Editing a minibinder against a Lentibacillus DUF3993 protein

The surface we are looking at is made mostly of loops, where exposed backbone lies among leucine, tyrosine, threonine and acidic side chains. It belongs to our target, a DUF3993 domain-containing protein from Lentibacillus, and a helical minibinder of 75 residues covers it.

Here is the target: MSAVPQADNHQKSQAINAKSGAAERKGFQEELSHDQIVSLTDQFMDTILQETDETNKVVQFDTKAGLLNEFTKITTKEVASGYVDFYFREESDGLYIKPTETPPWFQESNGYDMIQKDNKTMKVVQENTTALYGTYTIKLEFTWQENQWYITNIIHE

And here is the starting binder: MKSKSELLLEVLEEPPENSQRRKIMEKIKERLLKDGIESLSEEDLEKIKEALESFIEMTGKESAKETYERLFVEQ

Co-folded model of the target and the binder:
């Protein structure tokens, strides 16, 4: 039973070539767009920047595990765990932020390089210069899994 | 060379460590963007100065020290 039922519109216009078996799983079927990069990196930072009360107690989550599960909507536990441990302290009565600066981060208005690492993973490399952090490079990897992109690696240089 | 307004904006773009301070700094940022540097009160400038001093103490970044000198020491 072939998956080519009609082959009408699309097929006509595409250069149907070759080894099409991988086409569905290539990153370009669900291209990693600028808007997706911005959305994922913004969501990551927003998850770090949790709403707190005046005592720095996090409003929405009482445990690191709960916050870590929230991160898994956009990244992996492996990536997120370092940030959760660095920015939060868990107590018996809840979760608290630690007072420290955020990491030097992706800047949506600046250019970056995109490099395909494998069939489902894209690497994004951005060098920025800011008044506070000076010159830094952030390297992000995004992997297509379960019909969406996830952040699967972050390197600060 | 960046202007003092541009440098202040870059300092204000660093998200503060908690949501309470972030709300305060966002209001200062809005005034700067809408009405320019002359709209900032002495209290606004002191808060920016304190945030930058804290960042420098925590990180030791030379670029932040240079920014501090340009904003709060040089004419």
């Amino acid at each position: 039973m072939s998956a080519v039922p009609q082959a009408d519109n699309h097929q006509k216009s595409q250069a149907i070539n070759a080894k099409s078996g991988a086409a569905e799983r290539k990153g370009f079927q669900e291209e990693l767009s600028h808007d997706q990069i911005v959305s994922l990196t913004d969501q990551f930072m927003d998850t770090i920047l949790q709403e707190t009360d005046e005592t720095n107690k996090v409003v929405q989550f009482d445990t690191k595990a709960g916050l870590l599960n929230e991160f898994t909507k956009i990244t992996t536990k492996e990536v997120a765990s370092g940030y959760v441990d660095f920015y939060f302290r868990e107590e018996s009565d809840g979760l608290y932020i630690k007072p420290t600066e955020t990491p030097p981060w992706f800047q949506e208005s600046n250019g970056y390089d995109m490099i395909q690492k494998d069939n489902k993973t894209m690497k994004v490399v951005q060098e920025n210069t800011t008044a506070l952090y000076g010159t830094y490079t952030i390297k992000l990897e995004f992997t297509w899994q379960e019909n969406q992109w996830y952040i699967t690696n972050i390197i600060h240089e | 060379m960046k202007s003092k307004s541009e440098l202040l904006l870059e300092v204000l773009e660093e998200p503060p460590e908690n949501s309470q301070r972030r709300k305060i700094m966002e209001k200062i940022k809005e005034r700067l963007l809408k009405d320019g540097i002359e709209s900032l009160s002495e209290e606004d400038l002191e808060k920016i100065k304190e945030a930058l001093e804290s960042f420098i103490e925590m990180t030791g970044k030379e670029s932040a020290k240079e920014t501090y000198e340009r904003l709060f020491v040089e004419q």

All structures and binding effects here are computed rather than measured, so they may be mistaken.

At the start, the loop after the binder's first helix lies across target L49, P99 and T102. Helix 2 reaches target L49 and T52, helix 3 meets target T100, E101, L132 and Y133, and helix 4 follows the target backbone from A131 to G134. Each round edits the best design so far, which we call the parent sequence.

1. On this prediction, E14R would make binding much weaker. In the parent, loop residue E14 hydrogen-bonds to target T102 and Y133 and rests against L132 and Y133. With arginine, the binder cannot be placed reliably. A longer, positive side chain presumably cannot stand in for glutamate as a hydrogen-bond acceptor.

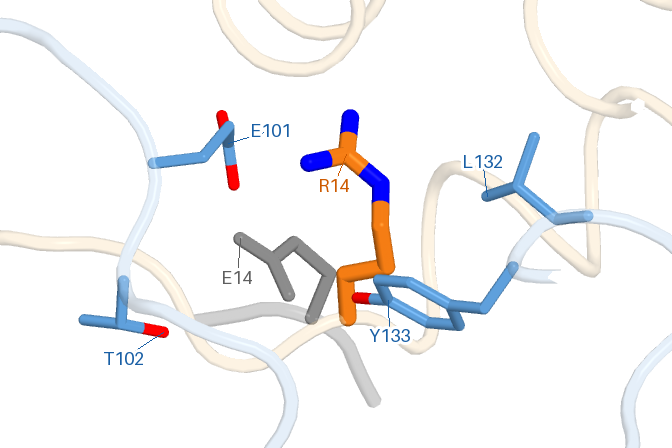
E14R beside target E101, T102, L132 and Y133, with the old side chain gray, the new one orange and target residues blue. Throughout, dashed lines are the polar contacts of just the one model drawn; the discussion ignores those that don't recur across predictions.

2. For M58H, the predicted outcome is a gain of affinity. The methionine, in helix 3, simply leans on target T100. Histidine keeps that contact, adds E101, and hydrogen-bonds to both E101 and the backbone of P99. A polar side chain seems to suit this polar patch, even though binder E14 loses its packing against target Y133 and now sits near the like charge of E101. We carry M58H forward.

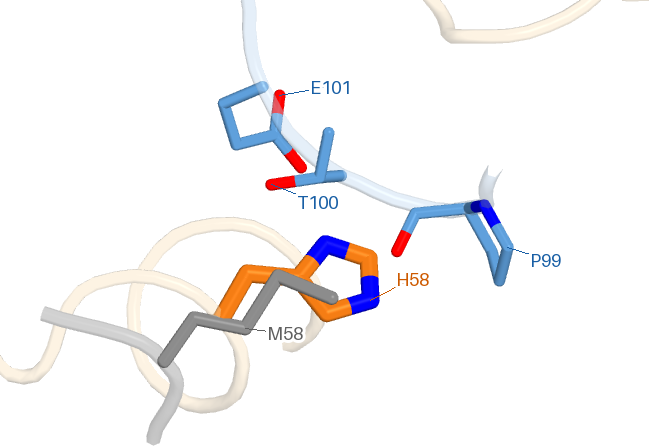
M58H with target P99, T100 and E101.

3. The variant with R22L and F55H has far lower predicted affinity than the parent sequence. In helix 2, R22 lies against target L49, a contact leucine fails to hold. In helix 3, histidine keeps phenylalanine's target neighbours, E101, L132 and Y133, and adds a hydrogen bond to the L132 backbone. Meanwhile, binder E14 loses its bonds to target T102. We cannot tell which edit costs more.

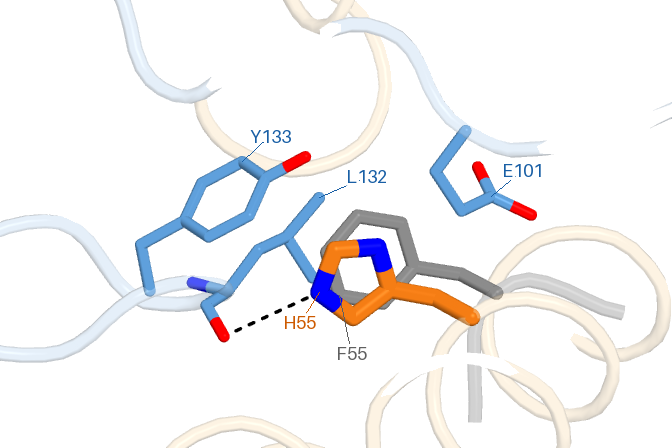
F55H with target E101, L132 and Y133.

4. Carrying F55I and K61L, the binder is predicted to be greatly impaired in binding. The pose shifts, and position 55 trades target L132 for F86. Loop residue K61 only grazes the target, whereas leucine settles against target P104, Y133, Y136 and E157. That new packing may not repay the hydrogen bonds lost from binder E10 and E14 to the target backbone.

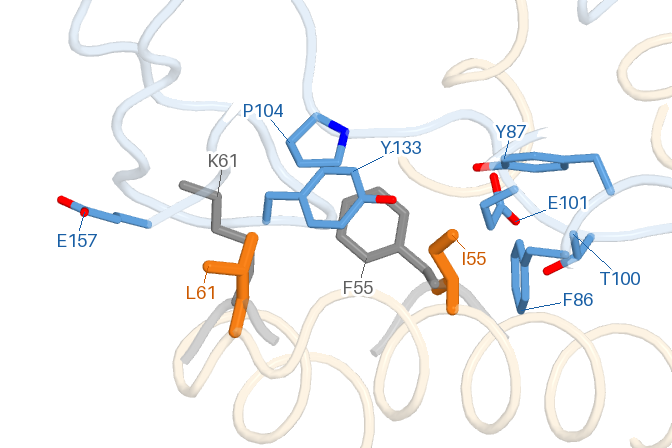
F55I and K61L near target F86, E101, P104 and Y133, with the old binder laid onto the new pose.

5. Modelled binding strength for S63I seems far lower than for the parent sequence. In helix 4, S63 hydrogen-bonds to the backbone of target G134. Isoleucine is bulkier and has no hydroxyl, which could explain why no dependable pose emerges.

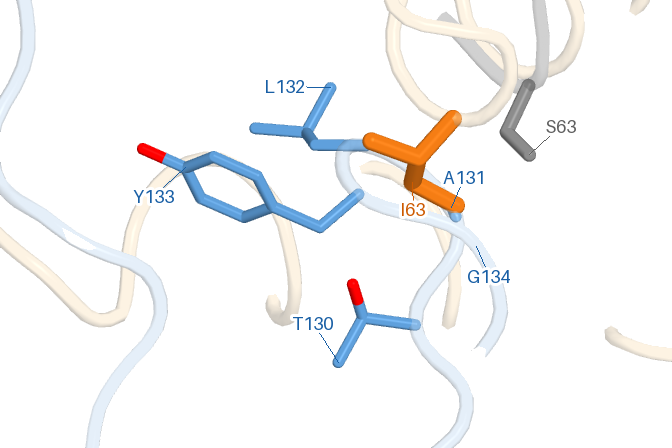
S63I laid onto the earlier pose, beside target T130 through G134.

6. With K61M and A64N, computed binding comes out much weaker. K61 makes little contact, but A64, in helix 4, sits against target L132 and shares a backbone hydrogen bond with A131. Asparagine may crowd that close approach, although the variant's placement is uncertain and the edits come together.

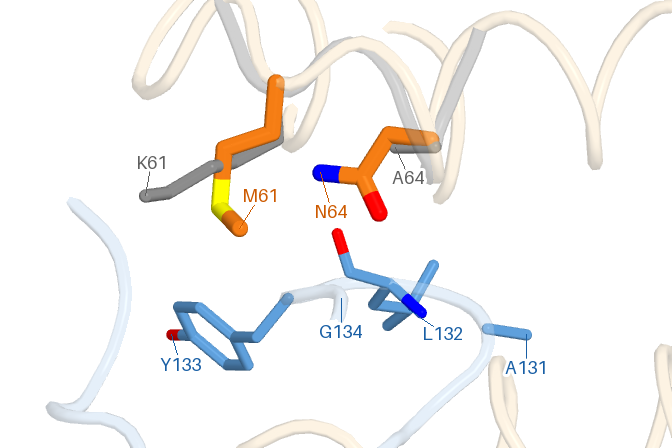
A64N and K61M laid onto the earlier pose, beside target A131 through G134.

7. Q20P, on this prediction, would weaken binding greatly. In the parent, Q20 of helix 2 touches target E54, while proline finds no lasting partner. The preceding loop changes its contacts: binder P16 and N18 gain some, but E14 loses its bonds to target T102, and binder P15 leaves target L49. Proline's constrained backbone may be disturbing that loop.

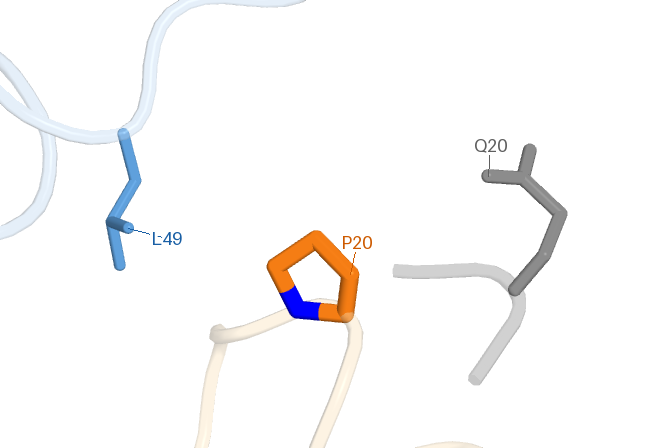
Q20P with target L49, the old binder laid onto the new pose.

8. For P15G with K61L, we get a large predicted loss of affinity. Loop residue P15 rests on target L49, whereas glycine merely brushes T102. Binder L61 again finds target P104, Y133, Y136 and E157, and the binder adopts a different pose. Glycine may loosen the loop, or leucine may draw the binder away from its seat.

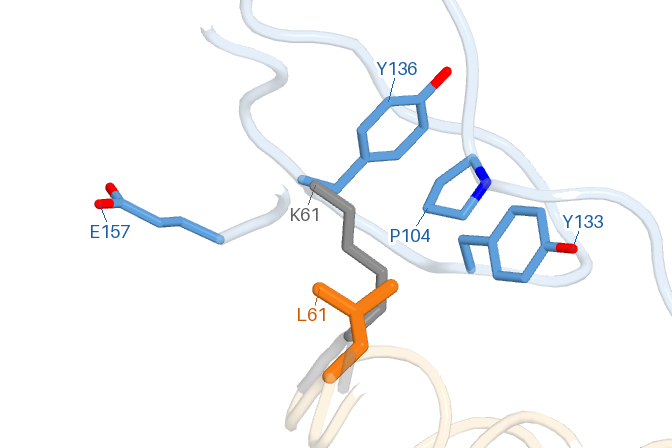
K61L with target P104, Y133, Y136 and E157, the old binder laid onto the new pose.

9. Variant V11F has much lower expected affinity than the parent sequence. V11, in helix 1, only skims target L132, and with phenylalanine there is no trustworthy pose. Perhaps the ring does not fit, since light contact need not mean spare room.

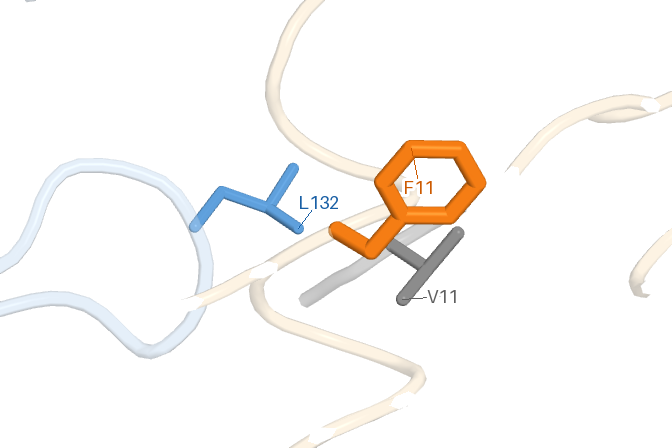
V11F laid onto the earlier pose, beside target L132.

10. Carrying Q20P and H58R, the binder is severely impaired in modelled binding. Arginine replaces histidine's hydrogen bonds and packing with a salt bridge to target E101. Proline gives up target E54, and the binder's loop again loses contacts with target L49 and T102. Since Q20P does similar harm alone, it is the likelier cause.

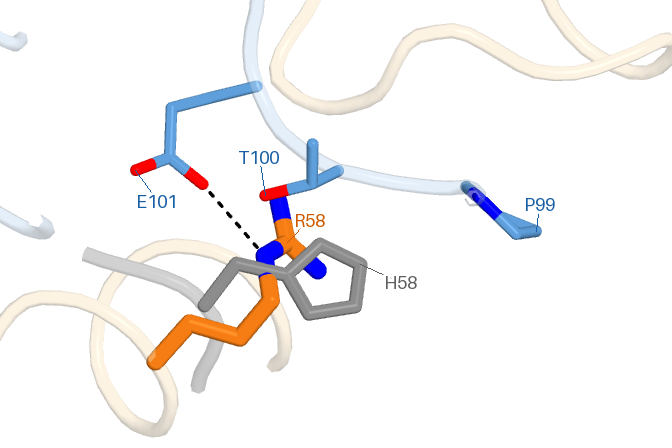
H58R with target P99, T100 and E101.

11. Predicted binding for S19N with H58Y seems far below that of the parent sequence. In the loop, asparagine stays against target E51 but loses serine's hydrogen bond to the T52 backbone. Tyrosine keeps the bond to the backbone of target P99 but lets go of E101. Either lost polar contact could matter, despite gains by binder E14 and P15.

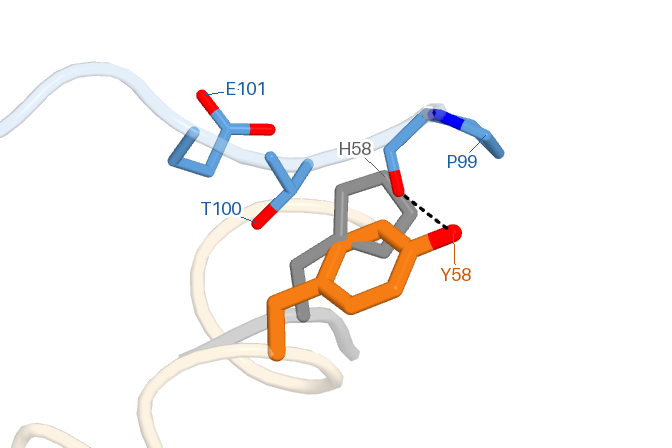
H58Y with target P99, T100 and E101.

12. With R22P, predicted binding comes out weaker. Proline still touches target L49, as arginine does, but the pose shifts and binder E14 loses its bonds to target T102 while its loop neighbours find new contacts. Proline lacks the backbone hydrogen that helices use, so strain in helix 2 is a plausible reason.

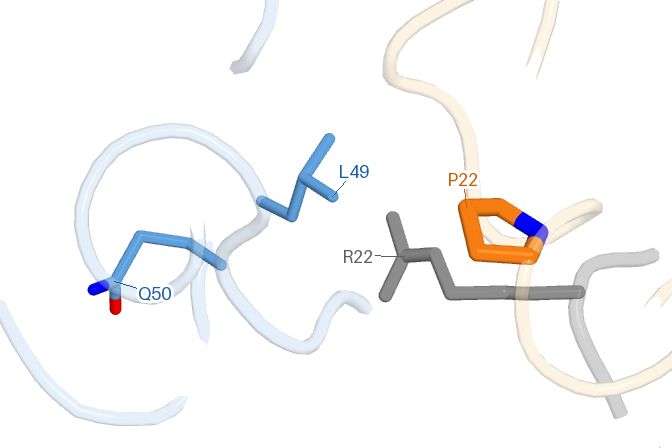
R22P with target L49 and Q50.

13. On this prediction, E10D with F55R would make binding much weaker. In the parent, E10 of helix 1 bonds to the backbone of target A131, and binder F55 covers target E101, L132 and Y133. The variant has no reliable placement. Aspartate may fall short, or arginine may be unwelcome on a largely hydrophobic patch.

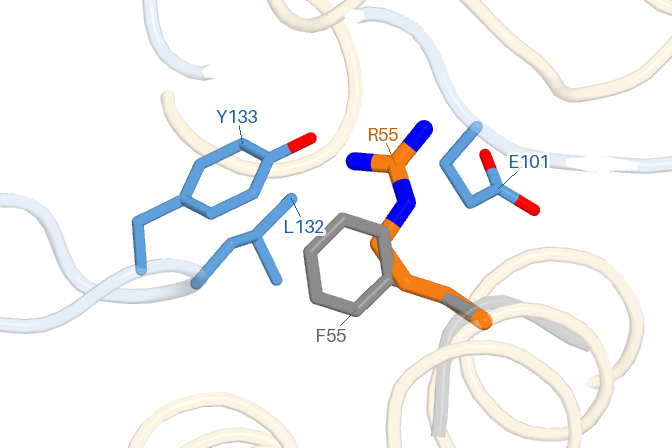
F55R laid onto the earlier pose, beside target E101, L132 and Y133.

14. For P15W with H58R, the predicted outcome is a gain of affinity. Position 15 moves from target L49 to L132, and arginine exchanges histidine's hydrogen bonds for a salt bridge with target E101. The pose shifts, letting binder P16 lie against target L132 and Y133 and pair with the T102 backbone. Binder E14 loses its bonds to T102 but also escapes the like charge of E101. Hydrophobic cover and better charge pairing may both help, though neither edit is tested alone. We carry both forward.

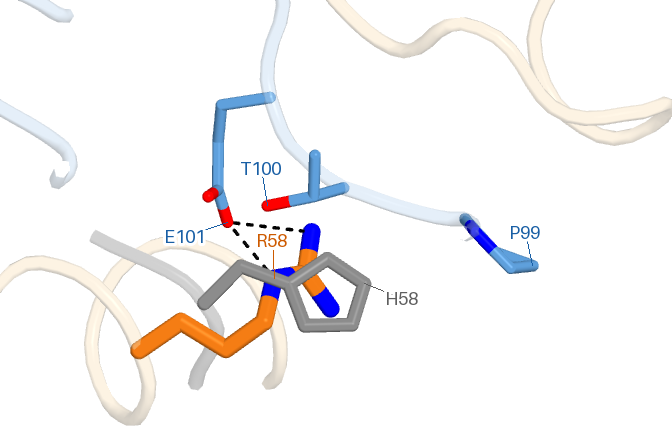
H58R with target P99, T100 and E101.

15. The variant with K23H and S63L has far lower computed affinity than the new parent sequence. K23, in helix 2, has no regular target partner, while S63 bonds to the backbone of target G134. No convincing pose appears. The resemblance to S63I suggests that replacing serine is the trouble, although K23H could contribute.

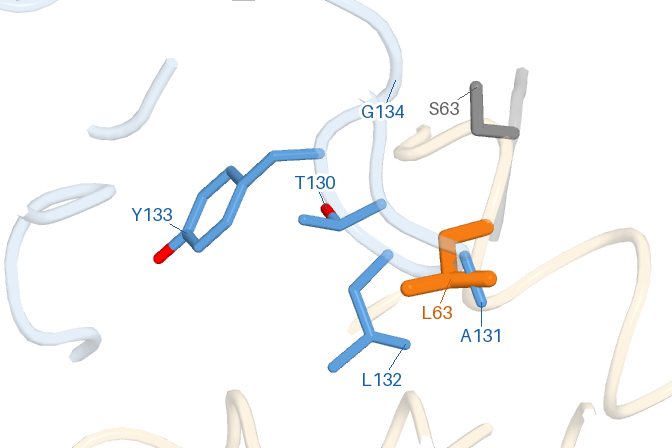
S63L laid onto the earlier pose, beside target T130 through G134.

16. With E17Q and F55I, modelled binding comes out much weaker. Loop residue E17 makes only glancing contact with target L49 and T100 through T102, whereas binder F55 sits against target E101, L132 and Y133. The variant's position is unresolved, so we can only infer that the aromatic ring is missed.

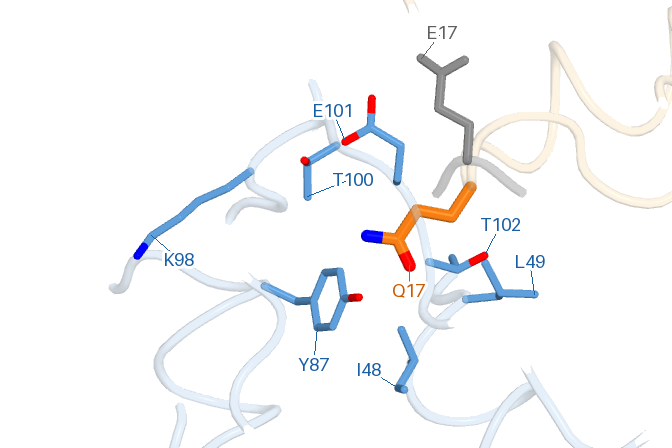
E17Q laid onto the earlier pose, near target L49, T100, E101 and T102.

The best design overall comes from round 14 and differs from the start by P15W and M58R: MKSKSELLLEVLEEWPENSQRRKIMEKIKERLLKDGIESLSEEDLEKIKEALESFIERTGKESAKETYERLFVEQ

It is predicted to bind far better than the starting design, and its interface is modelled with confidence.

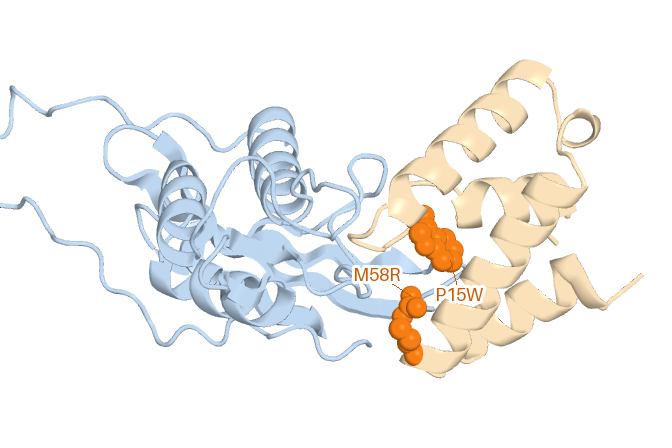
The whole final complex, with the target pale blue, the binder pale orange and side chains that differ from the start as orange spheres.

So what does this target want? The predictions favor hydrophobic cover around target L132 and Y133, supplied by binder W15, P16 and F55. They favor a polar partner for target E101 at binder position 58: histidine helps alone, and arginine does so in company with W15. They also favor hydrogen bonds to exposed target backbone. Binder E10, A64 and T67 hold target A131, binder S63 holds G134, binder N18 holds K98 and T100, and binder Q20 holds T52.

The predictions argue against proline at binder positions 20 and 22, large hydrophobic side chains at 11 and 63, and, at least in the starting pose, arginine at 14. More tentatively, because these edits come only in pairs, they favor keeping phenylalanine at 55, lysine at 61 and a small alanine at 64.